Scientist: The target is a gamma-glutamylcyclotransferase AIG2-like domain-containing protein from Candidatus Pelagibacteraceae: MIKALFVYGSLQPGAENEKYLKHIKGSWKEGYVLGNLVTEGWGSKIGFPVIRLNNKGDQIKGWLLESDELDRNWKMLDEFEGEEYKRSVTDIYLKDGSKQLAYIYELNE

The starting nanobody, numbered sequentially along its chain: QVQLQESGGGLVQAGGSLRLSCAASGSTLSRKRVGWYRQAPGKQREFVAISAGGHLQYAGSVKGRFTISRDNAKNTVYLQMNSLEPEDTAVYYCNVRIKKKEYWGQGTQVTVSA

Predicted starting complex, target first:
Amino acid sequence: MIKALFVYGSLQPGAENEKYLKHIKGSWKEGYVLGNLVTEGWGSKIGFPVIRLNNKGDQIKGWLLESDELDRNWKMLDEFEGEEYKRSVTDIYLKDGSKQLAYIYELNE
Amino acid sequence: QVQLQESGGGLVQAGGSLRLSCAASGSTLSRKRVGWYRQAPGKQREFVAISAGGHLQYAGSVKGRFTISRDNAKNTVYLQMNSLEPEDTAVYYCNVRIKKKEYWGQGTQVTVSA
Repeated sequence: MIKALFVYGSLQPGAENEKYLKHIKGSWKEGYVLGNLVTEGWGSKIGFPVIRLNNKGDQIKGWLLESDELDRNWKMLDEFEGEEYKRSVTDIYLKDGSKQLAYIYELNE
Repeated sequence: QVQLQESGGGLVQAGGSLRLSCAASGSTLSRKRVGWYRQAPGKQREFVAISAGGHLQYAGSVKGRFTISRDNAKNTVYLQMNSLEPEDTAVYYCNVRIKKKEYWGQGTQVTVSA
């Protein structure tokens, strides 16, 4: 069971929506995921970062949250992200050179 | 068929407030991307506010004065407009994105007098 979420936008520590994760007890690590930020229409010009996962894409920096409490928070997080995002699993690359599977909110194609 | 109906526009003095409503039929607005745009005579339509799920963004000219919100039970999105200025005079349009397609209302006129 995957107990990790990677965030790369407004849910990050210090970002405008960190409050949705601040109550979740866990550990935070910096890392990146491979993909490309979508530059379509309203998203690209009005500041909603959305990734399209791509193993040959850019290194998109963000934060990995590991927590046993994520299971009871997925419904709230899915509702917050809305239909422009979908929750998927991907490799996250950590600063120590390791990689780890985590959930991520990516573009809902 | 998806339809959007704006209401709540009108004439208001500078410094005043209005709340615009956009009621949707034919689809739920829950978790959809919804927004407000405006167009003054002879000008291009411009972005005002957007809500994509819980993500909110505002045009710099309205930040701090306008608030987008929604009531999913009423299938309605709102724009609360405070501290209105004559430069806010425009037709305001509601917009929603459903399955990659955008839908627009007919617009509601907001006129702010000095």

Colleague: Every structure and binding outcome here is predicted by modelling, not measured.

Scientist: In the first trial, is S30R predicted to bind more strongly or weakly than the starting design?

Colleague: More strongly, so it becomes the running best. The binder's Ser30, in CDR1, only grazes the target. Arginine's long, positive side chain reaches the target's helical Glu79 and forms a salt bridge, apparently outweighing the loss of one between binder Arg31 and target Glu83.

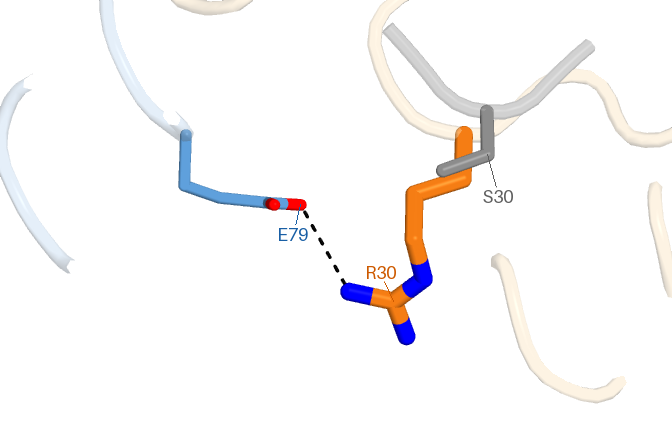
S30R beside target Glu79, with the old side chain gray, the new one orange and target residues blue. Each close-up shows one of several predicted models, with close polar atoms joined by dashes; the description keeps to bonds found in a majority of the models.

Scientist: After R33M+H55R+K101E, does the modelled binder bind more or less avidly?

Colleague: More avidly, it seems, and all three substitutions carry forward. In CDR2, Arg55 turns histidine's hydrogen bond to target Glu81 into a salt bridge, keeping contact with target Ser10, Phe48, Phe80 and Tyr85. CDR1's Met33 lies against target Trp42 and Glu84, as arginine did, while CDR3 position 101 makes no lasting contact either way. The bridge plausibly helps, but no substitution is isolated.

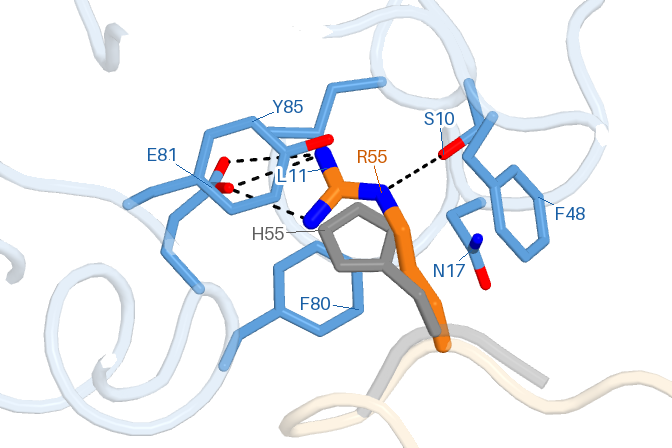
H55R among target Ser10, Phe48, Phe80, Glu81 and Tyr85.

Scientist: Describe the change in predicted affinity from R31K+G53D+L56F.

Colleague: Predicted affinity falls sharply, and the model cannot place the binder reliably. Binder Arg31 was hydrogen-bonding to the backbone of target Asp78 and Gly82, which lysine may not reproduce. CDR2's Asp53 also brings negative charge near target Glu79 and Glu81. Position 56 had only marginal contacts.

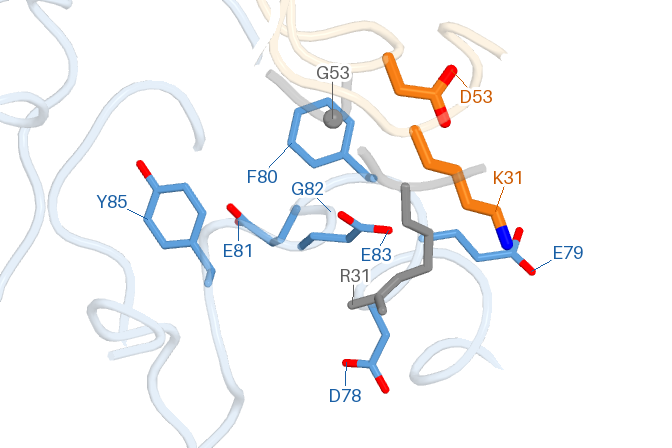
R31K and G53D near target Asp78, Glu79, Glu81 and Gly82.

Scientist: Does L56F alone enhance predicted binding?

Colleague: No, it reduces it, so the running best stands. CDR2's Leu56 brushes target Glu16 and Phe48, and phenylalanine brushes only Phe48. Such faint contacts don't explain the drop.

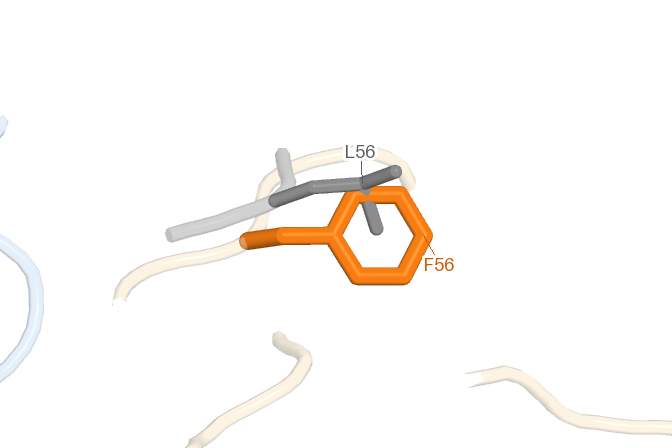
L56F, with no target residue close enough to draw.

Scientist: Would A52P+G53S+L56F be expected to bind less well than the running best?

Colleague: No, better, and all three carry forward. In CDR2, Pro52 keeps alanine's contact with target Trp42 and adds Ile46, both hydrophobic helix residues. Ser53 hydrogen-bonds to target Glu79's backbone, which glycine merely approached. Binder Lys100 gains a salt bridge to target Glu84, though binder Arg55 leaves target Tyr85. Since L56F hurt alone, the benefit probably comes from one or both of its companions.

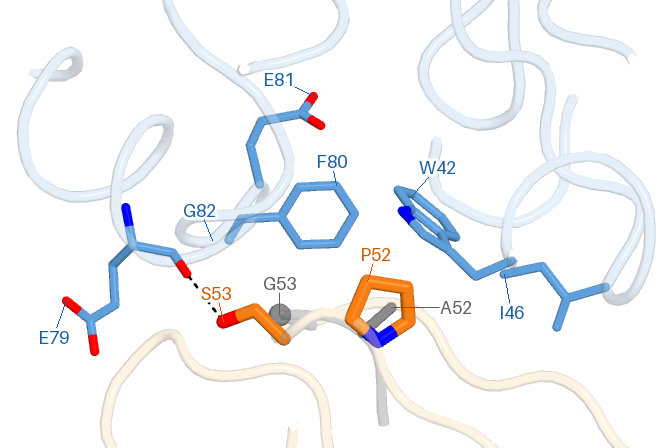
A52P and G53S beside target Trp42, Ile46 and Glu79.

Scientist: Is R31N+G54S+R97F a stronger or weaker predicted binder than the running best?

Colleague: Much weaker, with no trustworthy docking arrangement. Asparagine lacks binder Arg31's reach, and phenylalanine cannot replace the salt bridge from CDR3's Arg97 to target Glu84. CDR2's Gly54 was hydrogen-bonded backbone to backbone with target Phe80, where a side chain may intrude. Any of these could contribute.

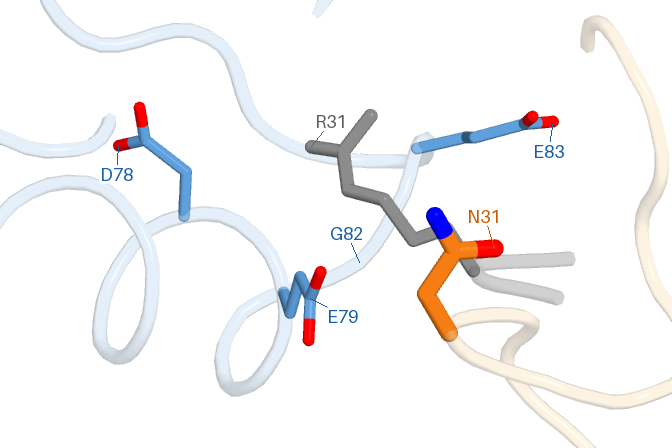
R31N near target Asp78, Glu79, Gly82 and Glu83.

Scientist: After M33A, is modelled binding more or less avid?

Colleague: Less avid, it seems. Alanine keeps target Glu84 but loses Trp42. Binder Pro52 also loses that tryptophan, and binder Gln57 lets go of target Ile46. CDR3's Arg97 and Glu102 now touch the tryptophan without making up the difference. I infer that a long side chain at 33 helps seat this patch, and methionine stays.

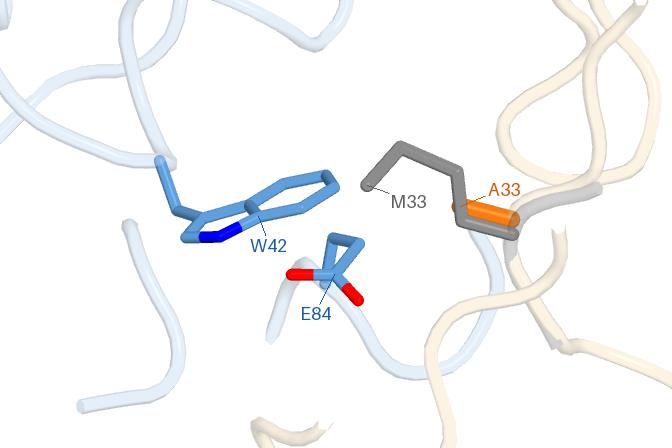
M33A beside target Trp42 and Glu84.

Scientist: What happens to predicted affinity with R31H+G54W+Q57N?

Colleague: It plunges, and no dependable complex emerges. Histidine is unlikely to match binder Arg31's hydrogen bonds, and tryptophan adds bulk at Gly54's close backbone contact. Asparagine may be too short to replace CDR2's Gln57, which hydrogen-bonds to target Ile46's backbone and rests against Phe48.

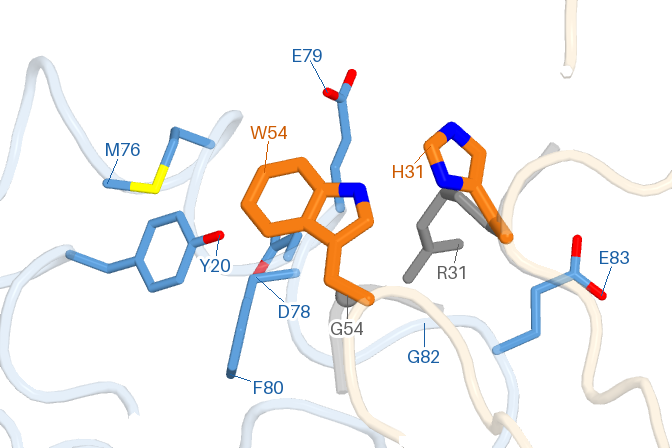
R31H and G54W near target Asp78, Phe80, Gly82 and Glu83.

Scientist: Does K32R+S53K+Q57V enhance binding in the model?

Colleague: No, it greatly reduces it, leaving the binder's position uncertain. Arginine retains the charge that CDR1's Lys32 pairs with target Glu83. However, lysine may crowd binder Ser53's site, and valine cannot make Gln57's side-chain hydrogen bond. Adding positive charge is apparently not enough, even on this acidic surface.

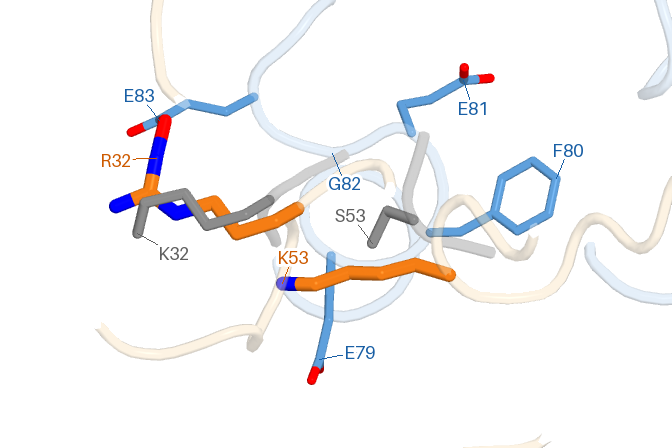
S53K and K32R near target Glu79, Glu81 and Glu83.

Scientist: Would I50L+Q57L+R97Y be predicted to bind less well than the running best?

Colleague: Yes, far less well. CDR2's Ile50 sits against target Ile46, which leucine only skims. Leu57 touches target Gly47 and Phe48 but loses the hydrogen bond to Ile46. Tyr97 meets target Lys45 instead, and both binder salt bridges to target Glu84, from positions 97 and 100, disappear. New packing elsewhere seems a poor exchange for these polar anchors.

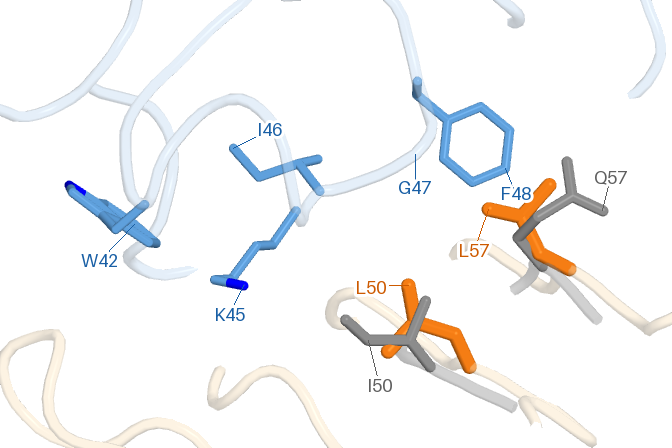
Q57L and I50L beside target Lys45, Ile46, Gly47 and Phe48.

Scientist: Is P52Y+R55E+R97L expected to be a stronger or weaker binder?

Colleague: A far weaker one, with no reliable placement. Glu55 puts a like charge where the binder paired with target Glu81, probably causing repulsion. Leu97 cannot form a salt bridge with target Glu84, and tyrosine is much larger than the proline nestled against target Trp42 and Ile46.

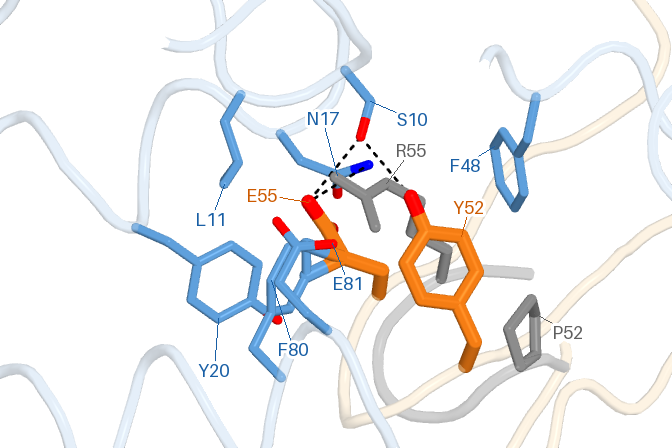
R55E and P52Y near target Ser10, Phe48, Phe80 and Glu81.

Scientist: After R30S+S53G+R55H, is predicted binding more or less avid?

Colleague: Much less avid, it seems. Restoring these starting residues removes the salt bridges to target Glu79 and Glu81 and the hydrogen bond to Glu79's backbone. His55 still hydrogen-bonds to target Glu81 but misses Ser10, and binder Arg31 loses its bond to target Gly82. This supports the combined value of the three replaced residues.

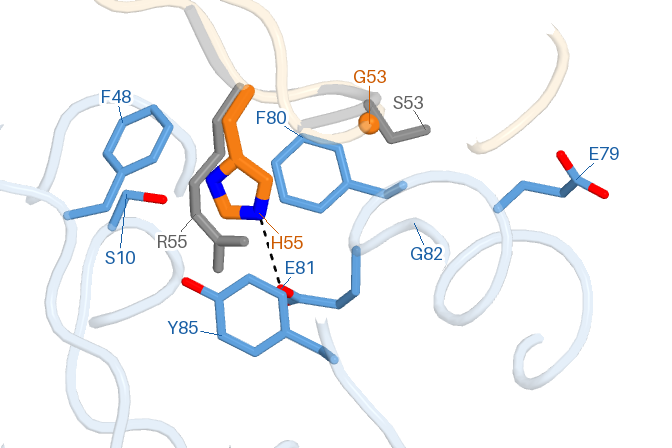
R55H and S53G near target Ser10, Phe48, Glu79 and Glu81.

Scientist: Describe how R30V+P52Y+G54L changes predicted affinity.

Colleague: It falls steeply. Val30 loses target Glu79. Tyr52 trades target Ile46 for extensive contacts, including hydrogen bonds to the backbone of Glu81, Glu83 and Glu84. Leu54 touches target Tyr20 and Phe80 but loses glycine's backbone bond, and binder Arg31 releases target Asp78 and Gly82. The larger residues may gain their contacts by displacing better ones.

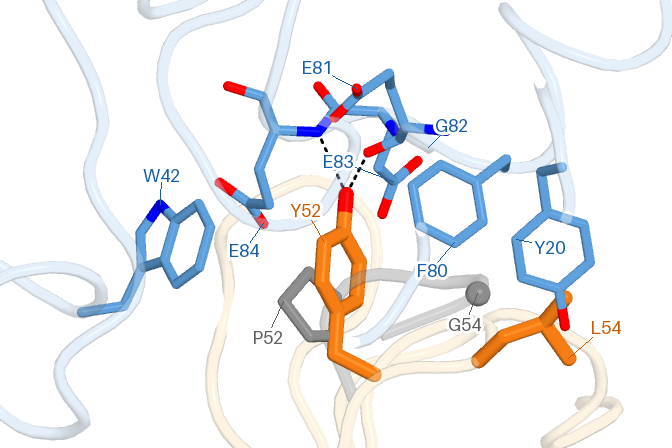
P52Y and G54L among target Tyr20, Trp42, Phe80, Glu81 and Glu84.

Scientist: Does P52R enhance predicted binding?

Colleague: No, it reduces it drastically, and the model finds no convincing complex. This single substitution replaces a compact ring against target Trp42 and Ile46 with a long, charged chain. Alanine and proline both fit, whereas the tyrosine variants fare badly too, suggesting that space is limited.

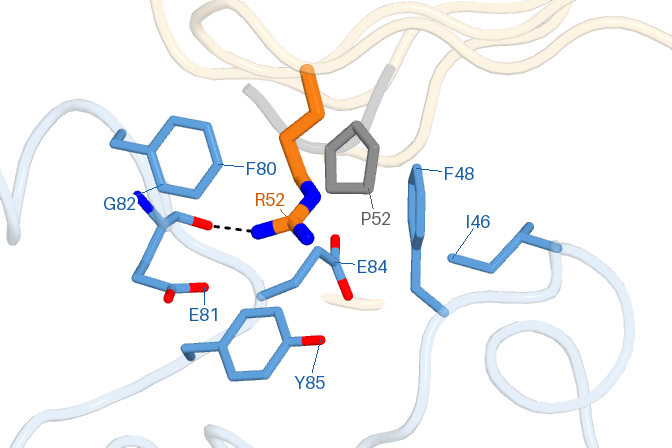
P52R near target Ile46, Phe48, Glu81 and Glu84.

Scientist: Would R31Q+S53N+Q57W bind less well than the running best in the model?

Colleague: Yes, by a wide margin. Gln31 keeps only the backbone-to-backbone bond with target Glu83. Asn53 preserves the bond to target Glu79, while Trp57 lies against target Ile46 and Phe48 without glutamine's hydrogen bond. Binder Arg30, Pro52 and Arg55 also lose packing, so the interface appears to loosen broadly.

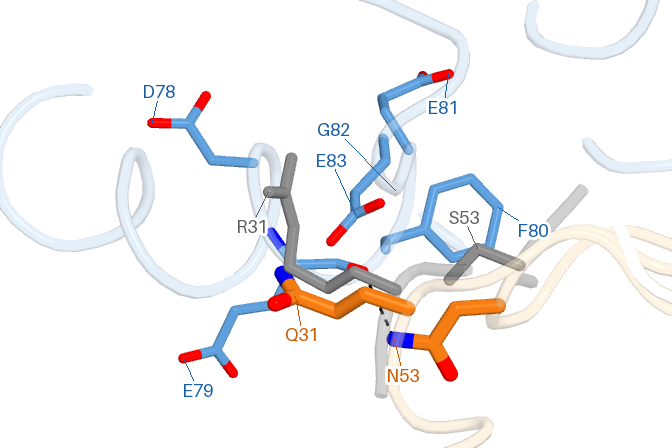
R31Q and S53N near target Asp78, Glu79, Gly82 and Glu83.

Scientist: Is R31S+R55P+F56V predicted to be a stronger or weaker binder?

Colleague: Far weaker, without a credible bound arrangement. Serine is probably too short for binder Arg31's contacts. Proline cannot supply Arg55's bonds to target Ser10 and Glu81, and may distort CDR2. Binder Phe56 hardly met the target, making its replacement a less obvious cause.

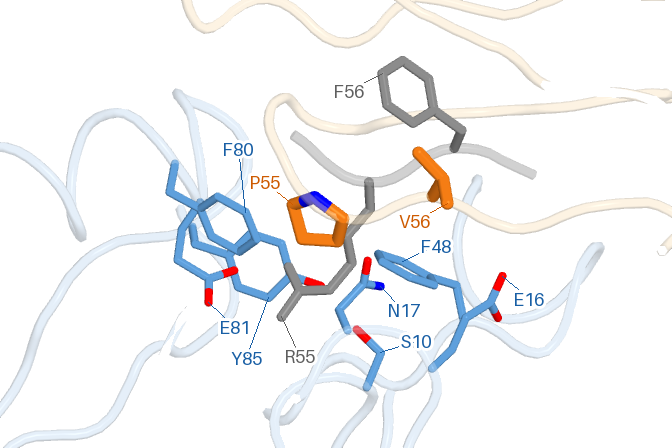
R55P and F56V near target Ser10, Phe48, Phe80 and Glu81.

Scientist: Which design is best overall?

Colleague: The one from the fifth trial, carrying S30R+R33M+A52P+G53S+H55R+L56F+K101E. It is predicted to bind far better than the start, with moderate confidence in its interface: QVQLQESGGGLVQAGGSLRLSCAASGSTLRRKMVGWYRQAPGKQREFVAISPSGRFQYAGSVKGRFTISRDNAKNTVYLQMNSLEPEDTAVYYCNVRIKKEEYWGQGTQVTVSA

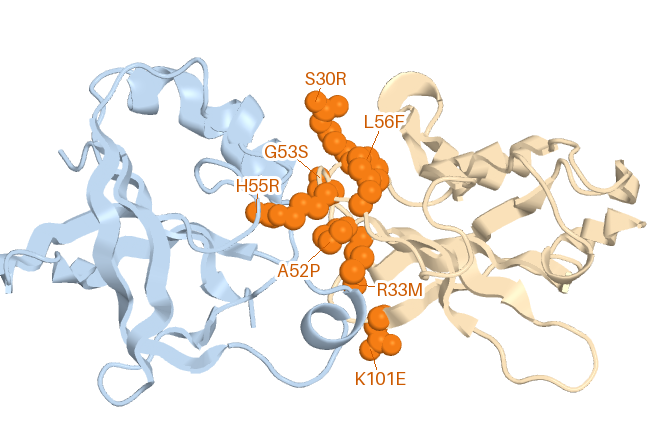
The final complex, with the target pale blue, the binder pale orange and side chains that differ from the start as orange spheres.

Scientist: What does this target want from a binder?

Colleague: The predictions favor positive side chains placed against its glutamates: binder Arg30 at target Glu79, Lys32 at Glu83, Arg55 at Glu81, and Arg97 and Lys100 at Glu84. They also favor binder Arg31 and Gln57, which hydrogen-bond to the target's backbone, although their replacements always come with other substitutions.

The target's hydrophobic Trp42 and Ile46 patch suits binder Met33, Phe47, Ile50 and a compact Pro52. Beside them, a small polar Ser53 and Gly54 let CDR2 bond to the backbone of target Glu79 and Phe80.

The predictions argue against bulk at binder positions 52 and 54, acids at 53 and 55, shortening Met33 to alanine, and trading salt bridges or backbone hydrogen bonds for hydrophobic contact.